# Substitutions in an antibody Fv against a Streptomyces DUF3846 domain-containing protein

Target sequence: MSFDIFVCRFENGEPAALDMSAAHEVLGPHVVARDPETNFLLVRTAEREEAGVYFNNPTGITFNRFGGDGIMDLLAVLLRRLDAVLVVPGGPTVIQRDEDQELLPAALRDEWPVVVARTGAEIDRAIRAS

Starting Fv: VH: QVQLVQSGAEVKKPGASVKVSCKASGYTFTLYPIHWVRQAPGQGLEWVGWIHIALDLTFYAQKFRGRVTMTRDTSISTAYMELSRLRSDDTAVYYCARSPQDSRDGSEPFDPWGRGTLVTVSS VL: QAVLTQPPSVSGAPGQRVTISCTGSSSNIGDGYFVHWYQQLPGTAPKLLIYENNKRASGVPDRFSGSKSGTSASLAITGLQAEDEADYYCQSKDSRTSSDVFGGGTQLTVL

The site comprised a strand surface around target Phe6, Tyr54 and Val87, bordered by the N-terminus, the Pro89–Gly90 loop and the stretch from Pro105 to Trp112. Numbering is sequential along each chain and follows no antibody scheme. All structures and outcomes were computed predictions, not measurements.

## Heavy-chain Gln101→Ile and Arg104→Leu

With this pair, predicted binding deteriorated sharply from the starting design. In CDR-H3, Gln101 had touched target Trp112 and shared a backbone hydrogen bond with Gly90. Heavy-chain Arg104 had rested on target Phe3 and hydrogen-bonded to the backbone of Pro89 and Gly91. The variant could not be placed reliably, so its contacts were unknown and neither substitution could be blamed alone.

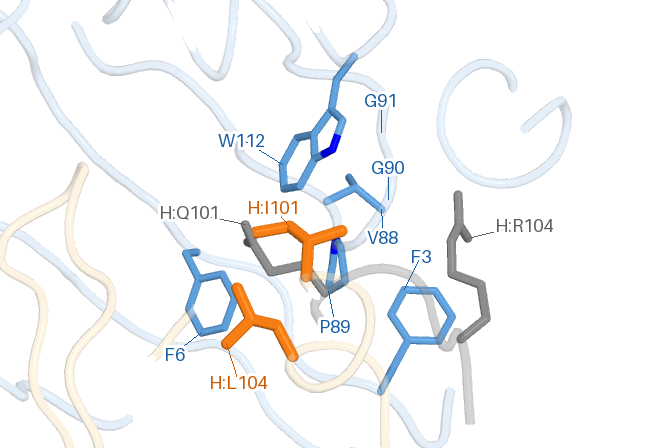
Heavy-chain Gln101→Ile and Arg104→Leu overlaid on the earlier pose, with old side chains gray, new ones orange and target residues, including Phe3, Gly90 and Trp112, blue. In every panel, a dashed line is a polar contact in that particular model; the text goes by what most predictions agree on, which may be fewer bonds.

## Heavy-chain Ala54→Tyr and Leu55→Val

Introducing these CDR-H2 substitutions lowered predicted binding. The tyrosine reached target Leu108, but the shorter valine lost target Phe6 while retaining Cys8, Phe10 and Val87. Heavy-chain Arg104 also lost its hydrogen bonds to the target backbone. These losses may have outweighed the added packing.

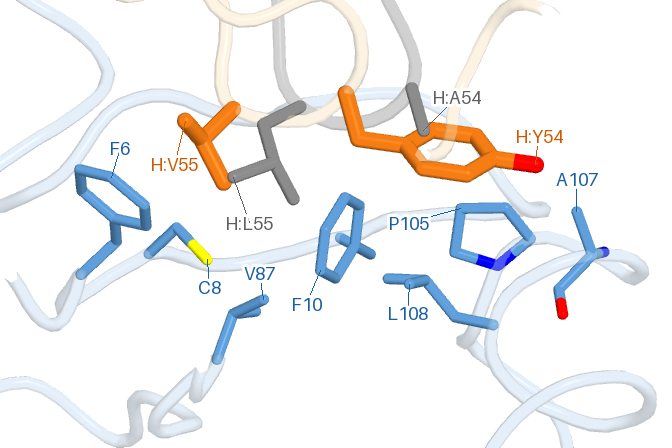
Heavy-chain Ala54→Tyr and Leu55→Val with target Phe6, Val87 and Leu108.

## Heavy-chain Ala54→Leu

Here Ala54→Leu raised predicted binding. Alanine had only grazed the target, whereas leucine packed against target Pro105, Ala107 and Leu108. The longer nonpolar side chain probably covered a hydrophobic patch that a methyl group could not. This became the best design so far.

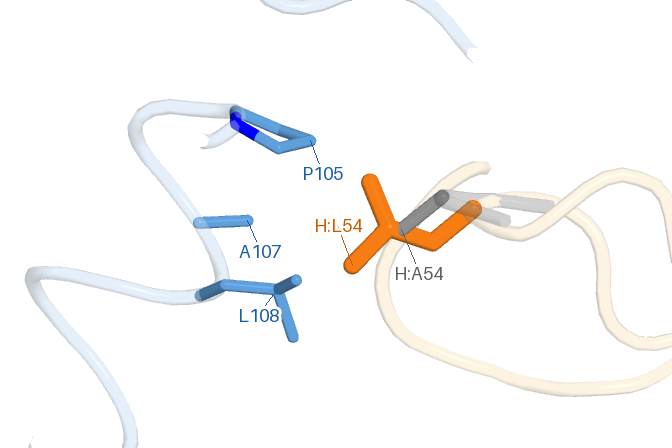
Heavy-chain Ala54→Leu with target Pro105, Ala107 and Leu108.

## Heavy-chain Leu57→Thr and Arg104→Pro

When this pair was tried, modelled binding dropped steeply, and no dependable pose emerged. Heavy-chain Leu57 had contacted target Phe6, Asn57 and Gly60, while the arginine had hydrogen-bonded to the backbone of target Gly91 and Ile127. Threonine offers less nonpolar surface, and proline donates no hydrogen bonds and constrains the loop. Either could have contributed.

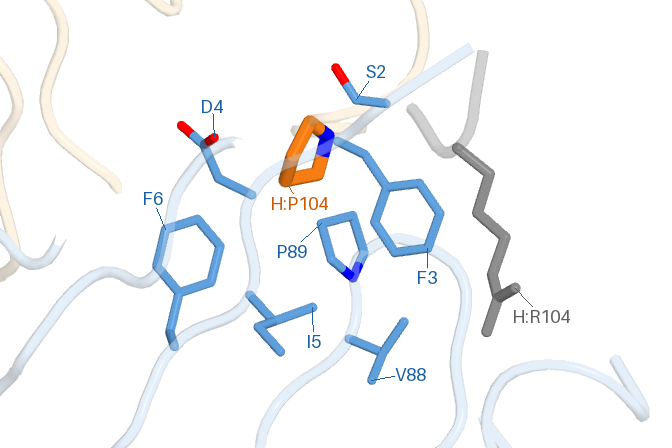
Heavy-chain Arg104→Pro overlaid on the earlier pose, with target Ser2, Phe3 and Pro89.

## Heavy-chain Leu57→Ile and Gln101→Phe

Relative to the best design so far, this pair was predicted to favor complex formation. Isoleucine kept target Phe6 and Gly60 and exchanged Asn57 for Cys8. Where glutamine had packed only against target Trp112, phenylalanine also met Phe6, Val87 and Pro89, and the backbone hydrogen bond to Gly90 returned. An aromatic ring plausibly suited this hydrophobic cluster, though its contribution was not isolated. Both substitutions were carried forward.

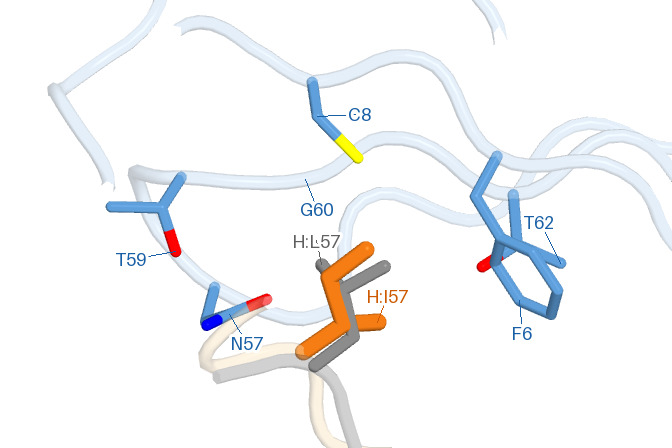
Heavy-chain Leu57→Ile with target Phe6, Cys8 and Gly60.

## Heavy-chain Leu54→Ala and Phe101→Trp

Predicted binding deteriorated with these substitutions. Alanine gave up the packing against target Pro105, Ala107 and Leu108, consistent with the earlier gain from leucine alone. Tryptophan retained target Phe6, Val87 and Pro89 but lost Trp112 and the Gly90 hydrogen bond, suggesting that the larger ring fitted less well.

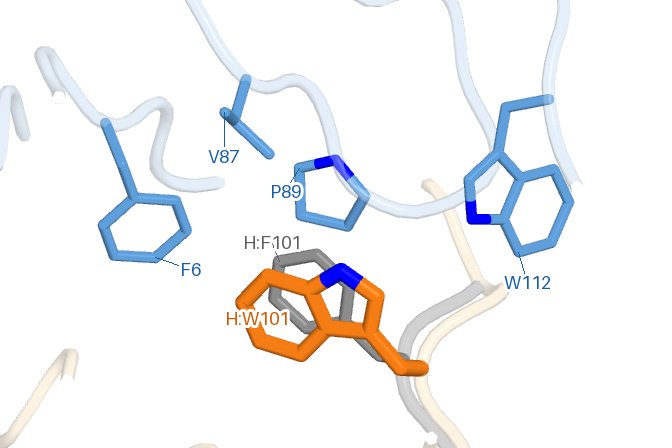
Heavy-chain Phe101→Trp with target Phe6, Val87, Pro89 and Trp112.

## Heavy-chain Thr30→Trp and light-chain Ser98→Leu

Introducing this pair greatly lowered predicted binding. Tryptophan settled against target Ala107, which heavy-chain Leu54 ceased to pack against. In CDR-L3, leucine stayed beside target Tyr54 and Asn64 but could not reproduce serine's hydrogen bond to Asn64. A nonpolar group among polar neighbors may have been costly, as may the bulky tryptophan.

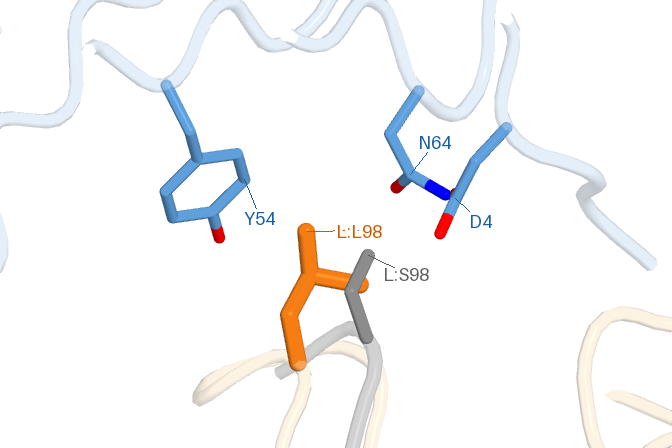
Light-chain Ser98→Leu with target Asp4, Tyr54 and Asn64.

## Heavy-chain Asp102→Asn and light-chain Ser98→Asn

Here the two asparagines raised predicted binding, and both were kept. Light-chain Asn98 hydrogen-bonded to target Asp4 as well as Asn64 and remained against Tyr54. Its amide, both donor and acceptor, appeared well matched to this polar patch. Heavy-chain residue 102 only brushed target Pro89 and Gly90 before and after, although removing its charge could also have mattered.

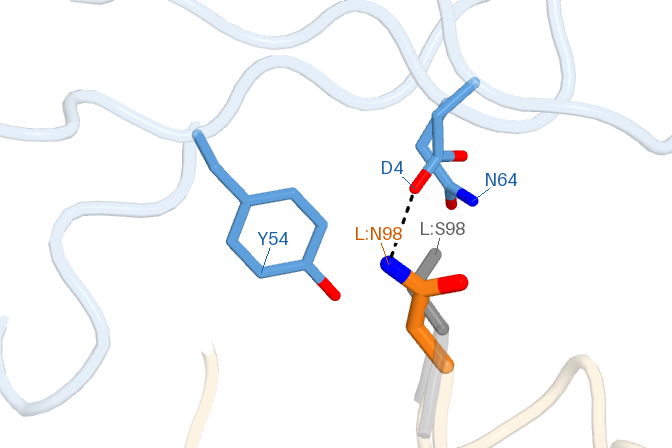
Light-chain Ser98→Asn with target Asp4, Tyr54 and Asn64.

## Heavy-chain Arg104→Met and light-chain Ser95→Trp

When these were tried, modelled binding dropped. Arginine had lain against target Phe3 and hydrogen-bonded to Ser2 and the backbone of Pro89, Gly91 and Ile127. Methionine, which lacks side-chain donors, merely skimmed target Ser2 and Phe3. Tryptophan contacted target Arg65 as serine had, and light-chain Asn98 lost its bond to target Asp4. The missing hydrogen bonds were a likely cause.

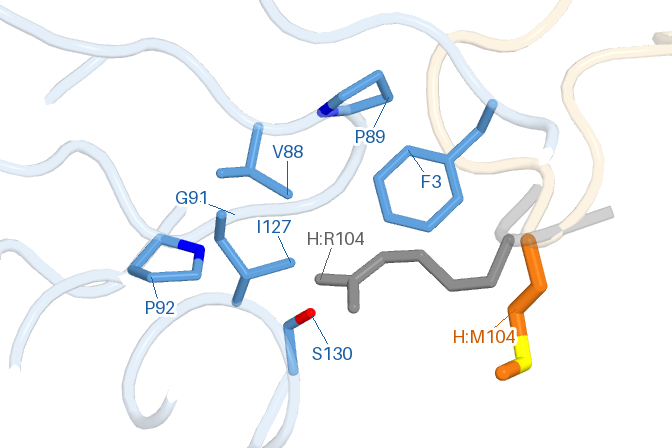
Heavy-chain Arg104→Met with target Phe3, Pro89, Gly91 and Ile127.

## Light-chain Lys93→Arg

Relative to the best design so far, Lys93→Arg seemed to leave predicted complex formation unaffected, and it was not kept. Lysine had formed a salt bridge with target Asp4 in the starting design, but that contact was now marginal. Arginine preserved the charge without restoring the bridge.

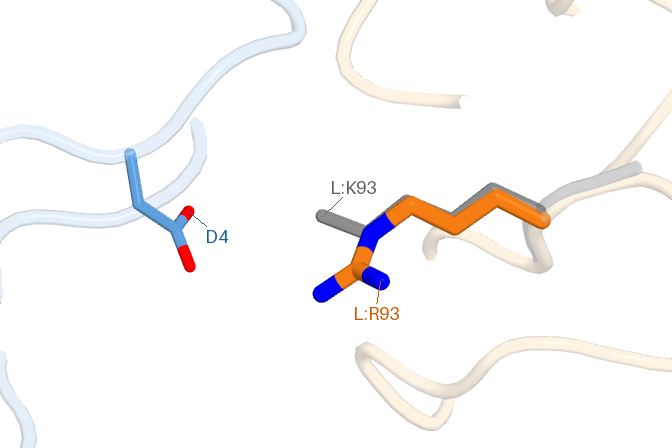
Light-chain Lys93→Arg with target Asp4.

## Heavy-chain Phe59→Leu and Gly106→Ser

Predicted binding deteriorated sharply with this pair. Phenylalanine had packed against target Tyr54 and Thr62, whereas leucine made no lasting contact. Serine gained a backbone hydrogen bond with target Ser2. Losing the broad aromatic face was a plausible explanation, but replacing a flexible glycine might also have strained CDR-H3.

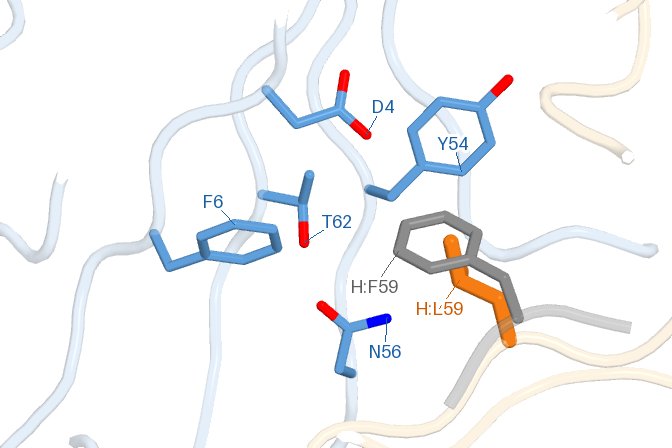
Heavy-chain Phe59→Leu with target Tyr54, Asn56 and Thr62.

## Heavy-chain Ser103→Ile and light-chain Ser99→Asp

Introducing these substitutions left predicted binding about the same, and neither was retained. Isoleucine, like serine, sat at the fringe of target Phe3 and Pro89. Light-chain residue 99 had no persistent target contact in either form.

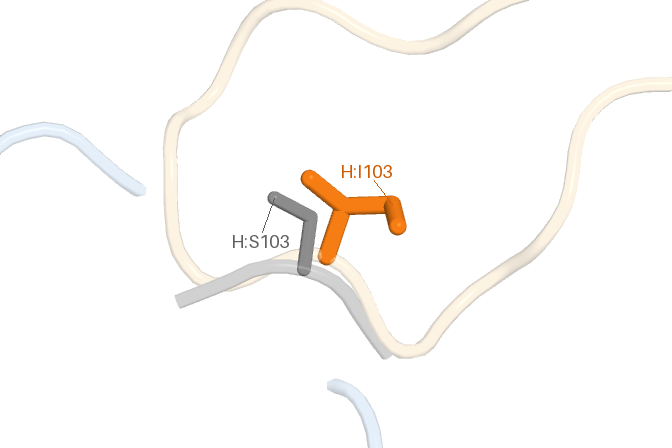
Heavy-chain Ser103→Ile, with no target residue near enough to draw.

## Heavy-chain Glu108→Tyr and light-chain Asn53→Asp

Here the pair kept predicted binding roughly steady and was not adopted. Neither original residue had engaged the target consistently. Tyrosine just reached target Pro89 and aspartate remained unengaged, so the interface probably changed little.

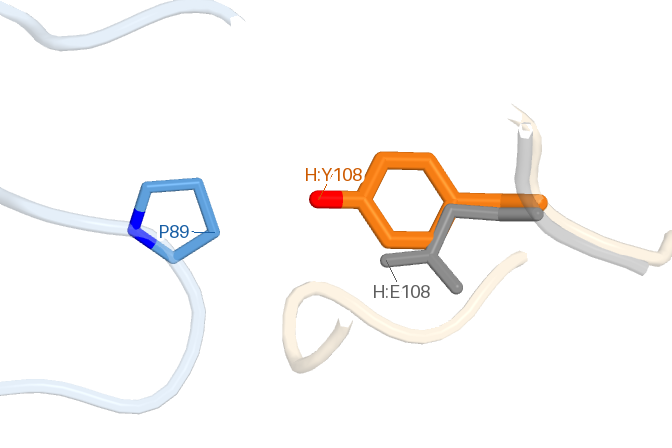
Heavy-chain Glu108→Tyr with target Pro89.

## Heavy-chain Ser103→Leu and Asp105→Ser

When this variant was tried, modelled binding held about level, and the best design so far stood. Leucine only grazed target Pro89. Heavy-chain residue 105 bonded to target Ser2 through its own backbone both times, which may explain why the side chain could be exchanged.

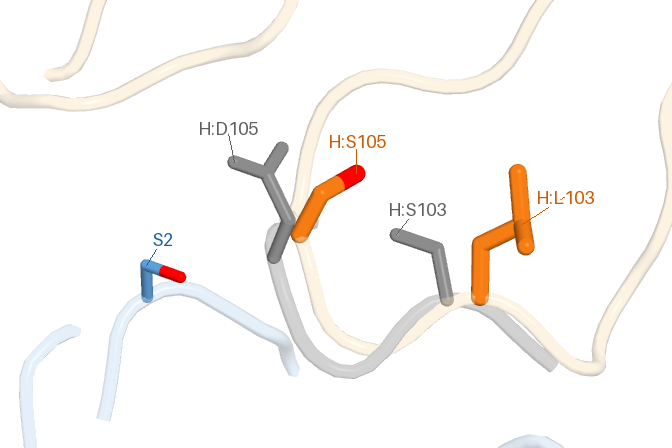
Heavy-chain Ser103→Leu and Asp105→Ser with target Ser2.

## Heavy-chain Glu108→Tyr

On its own, Glu108→Tyr seemed to leave predicted complex formation essentially unchanged, and it was not kept. The ring again made only glancing contact with target Pro89. Heavy-chain Arg104 gained target Val88, while heavy-chain Phe101 lost target Trp112.

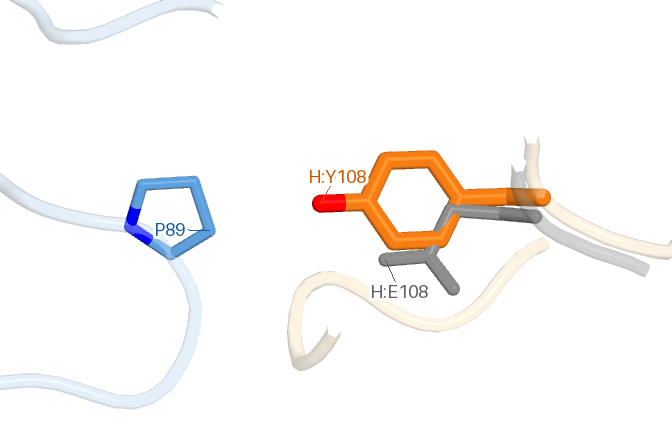
Heavy-chain Glu108→Tyr alone, with target Pro89.

## The final design

The best design overall carried heavy-chain Ala54→Leu, Leu57→Ile, Gln101→Phe and Asp102→Asn, with light-chain Ser98→Asn. Its predicted binding was far better than that of the starting design, and its interface was modelled with confidence.

Final Fv: VH: QVQLVQSGAEVKKPGASVKVSCKASGYTFTLYPIHWVRQAPGQGLEWVGWIHILLDITFYAQKFRGRVTMTRDTSISTAYMELSRLRSDDTAVYYCARSPFNSRDGSEPFDPWGRGTLVTVSS VL: QAVLTQPPSVSGAPGQRVTISCTGSSSNIGDGYFVHWYQQLPGTAPKLLIYENNKRASGVPDRFSGSKSGTSASLAITGLQAEDEADYYCQSKDSRTNSDVFGGGTQLTVL

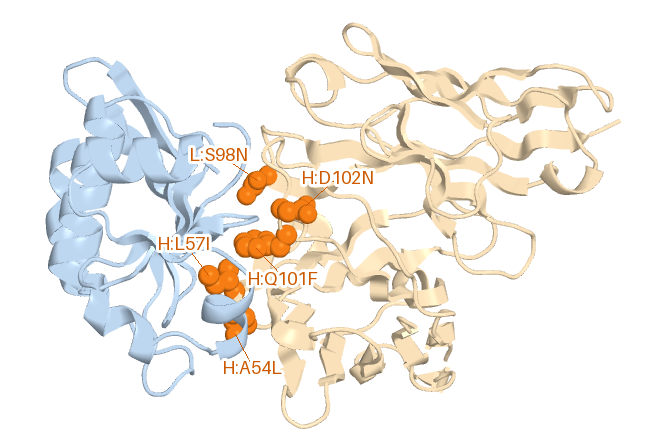
The final complex, with the target pale blue, the binder pale orange and side chains that differ from the start as orange spheres.

## What this target wants from a binder

The predictions favored hydrophobic coverage by the heavy chain. Leu54, against target Pro105 and Leu108, was the only gain isolated by a single substitution. Heavy-chain Ile57 and Phe101 helped as a pair around target Phe6, with the ring extending to Val87, Pro89 and Trp112. Heavy-chain Leu31, Trp50 and Leu55 added further packing, and heavy-chain Phe59 lay against target Tyr54.

At the polar contacts, the predictions favored hydrogen-bonding side chains: heavy-chain Arg104 for the target backbone at Pro89, Gly91 and Ile127, and light-chain Asn98 for target Asp4 and Asn64.

They disfavored variants that replaced heavy-chain Arg104, shrank heavy-chain residues 54, 55 or 59, enlarged heavy-chain Phe101 to tryptophan, or put leucine at light-chain 98, although all these losses came from paired substitutions. The changes tried at peripheral positions, heavy-chain 103, 105 and 108 and light-chain 53, 93 and 99, made little predicted difference.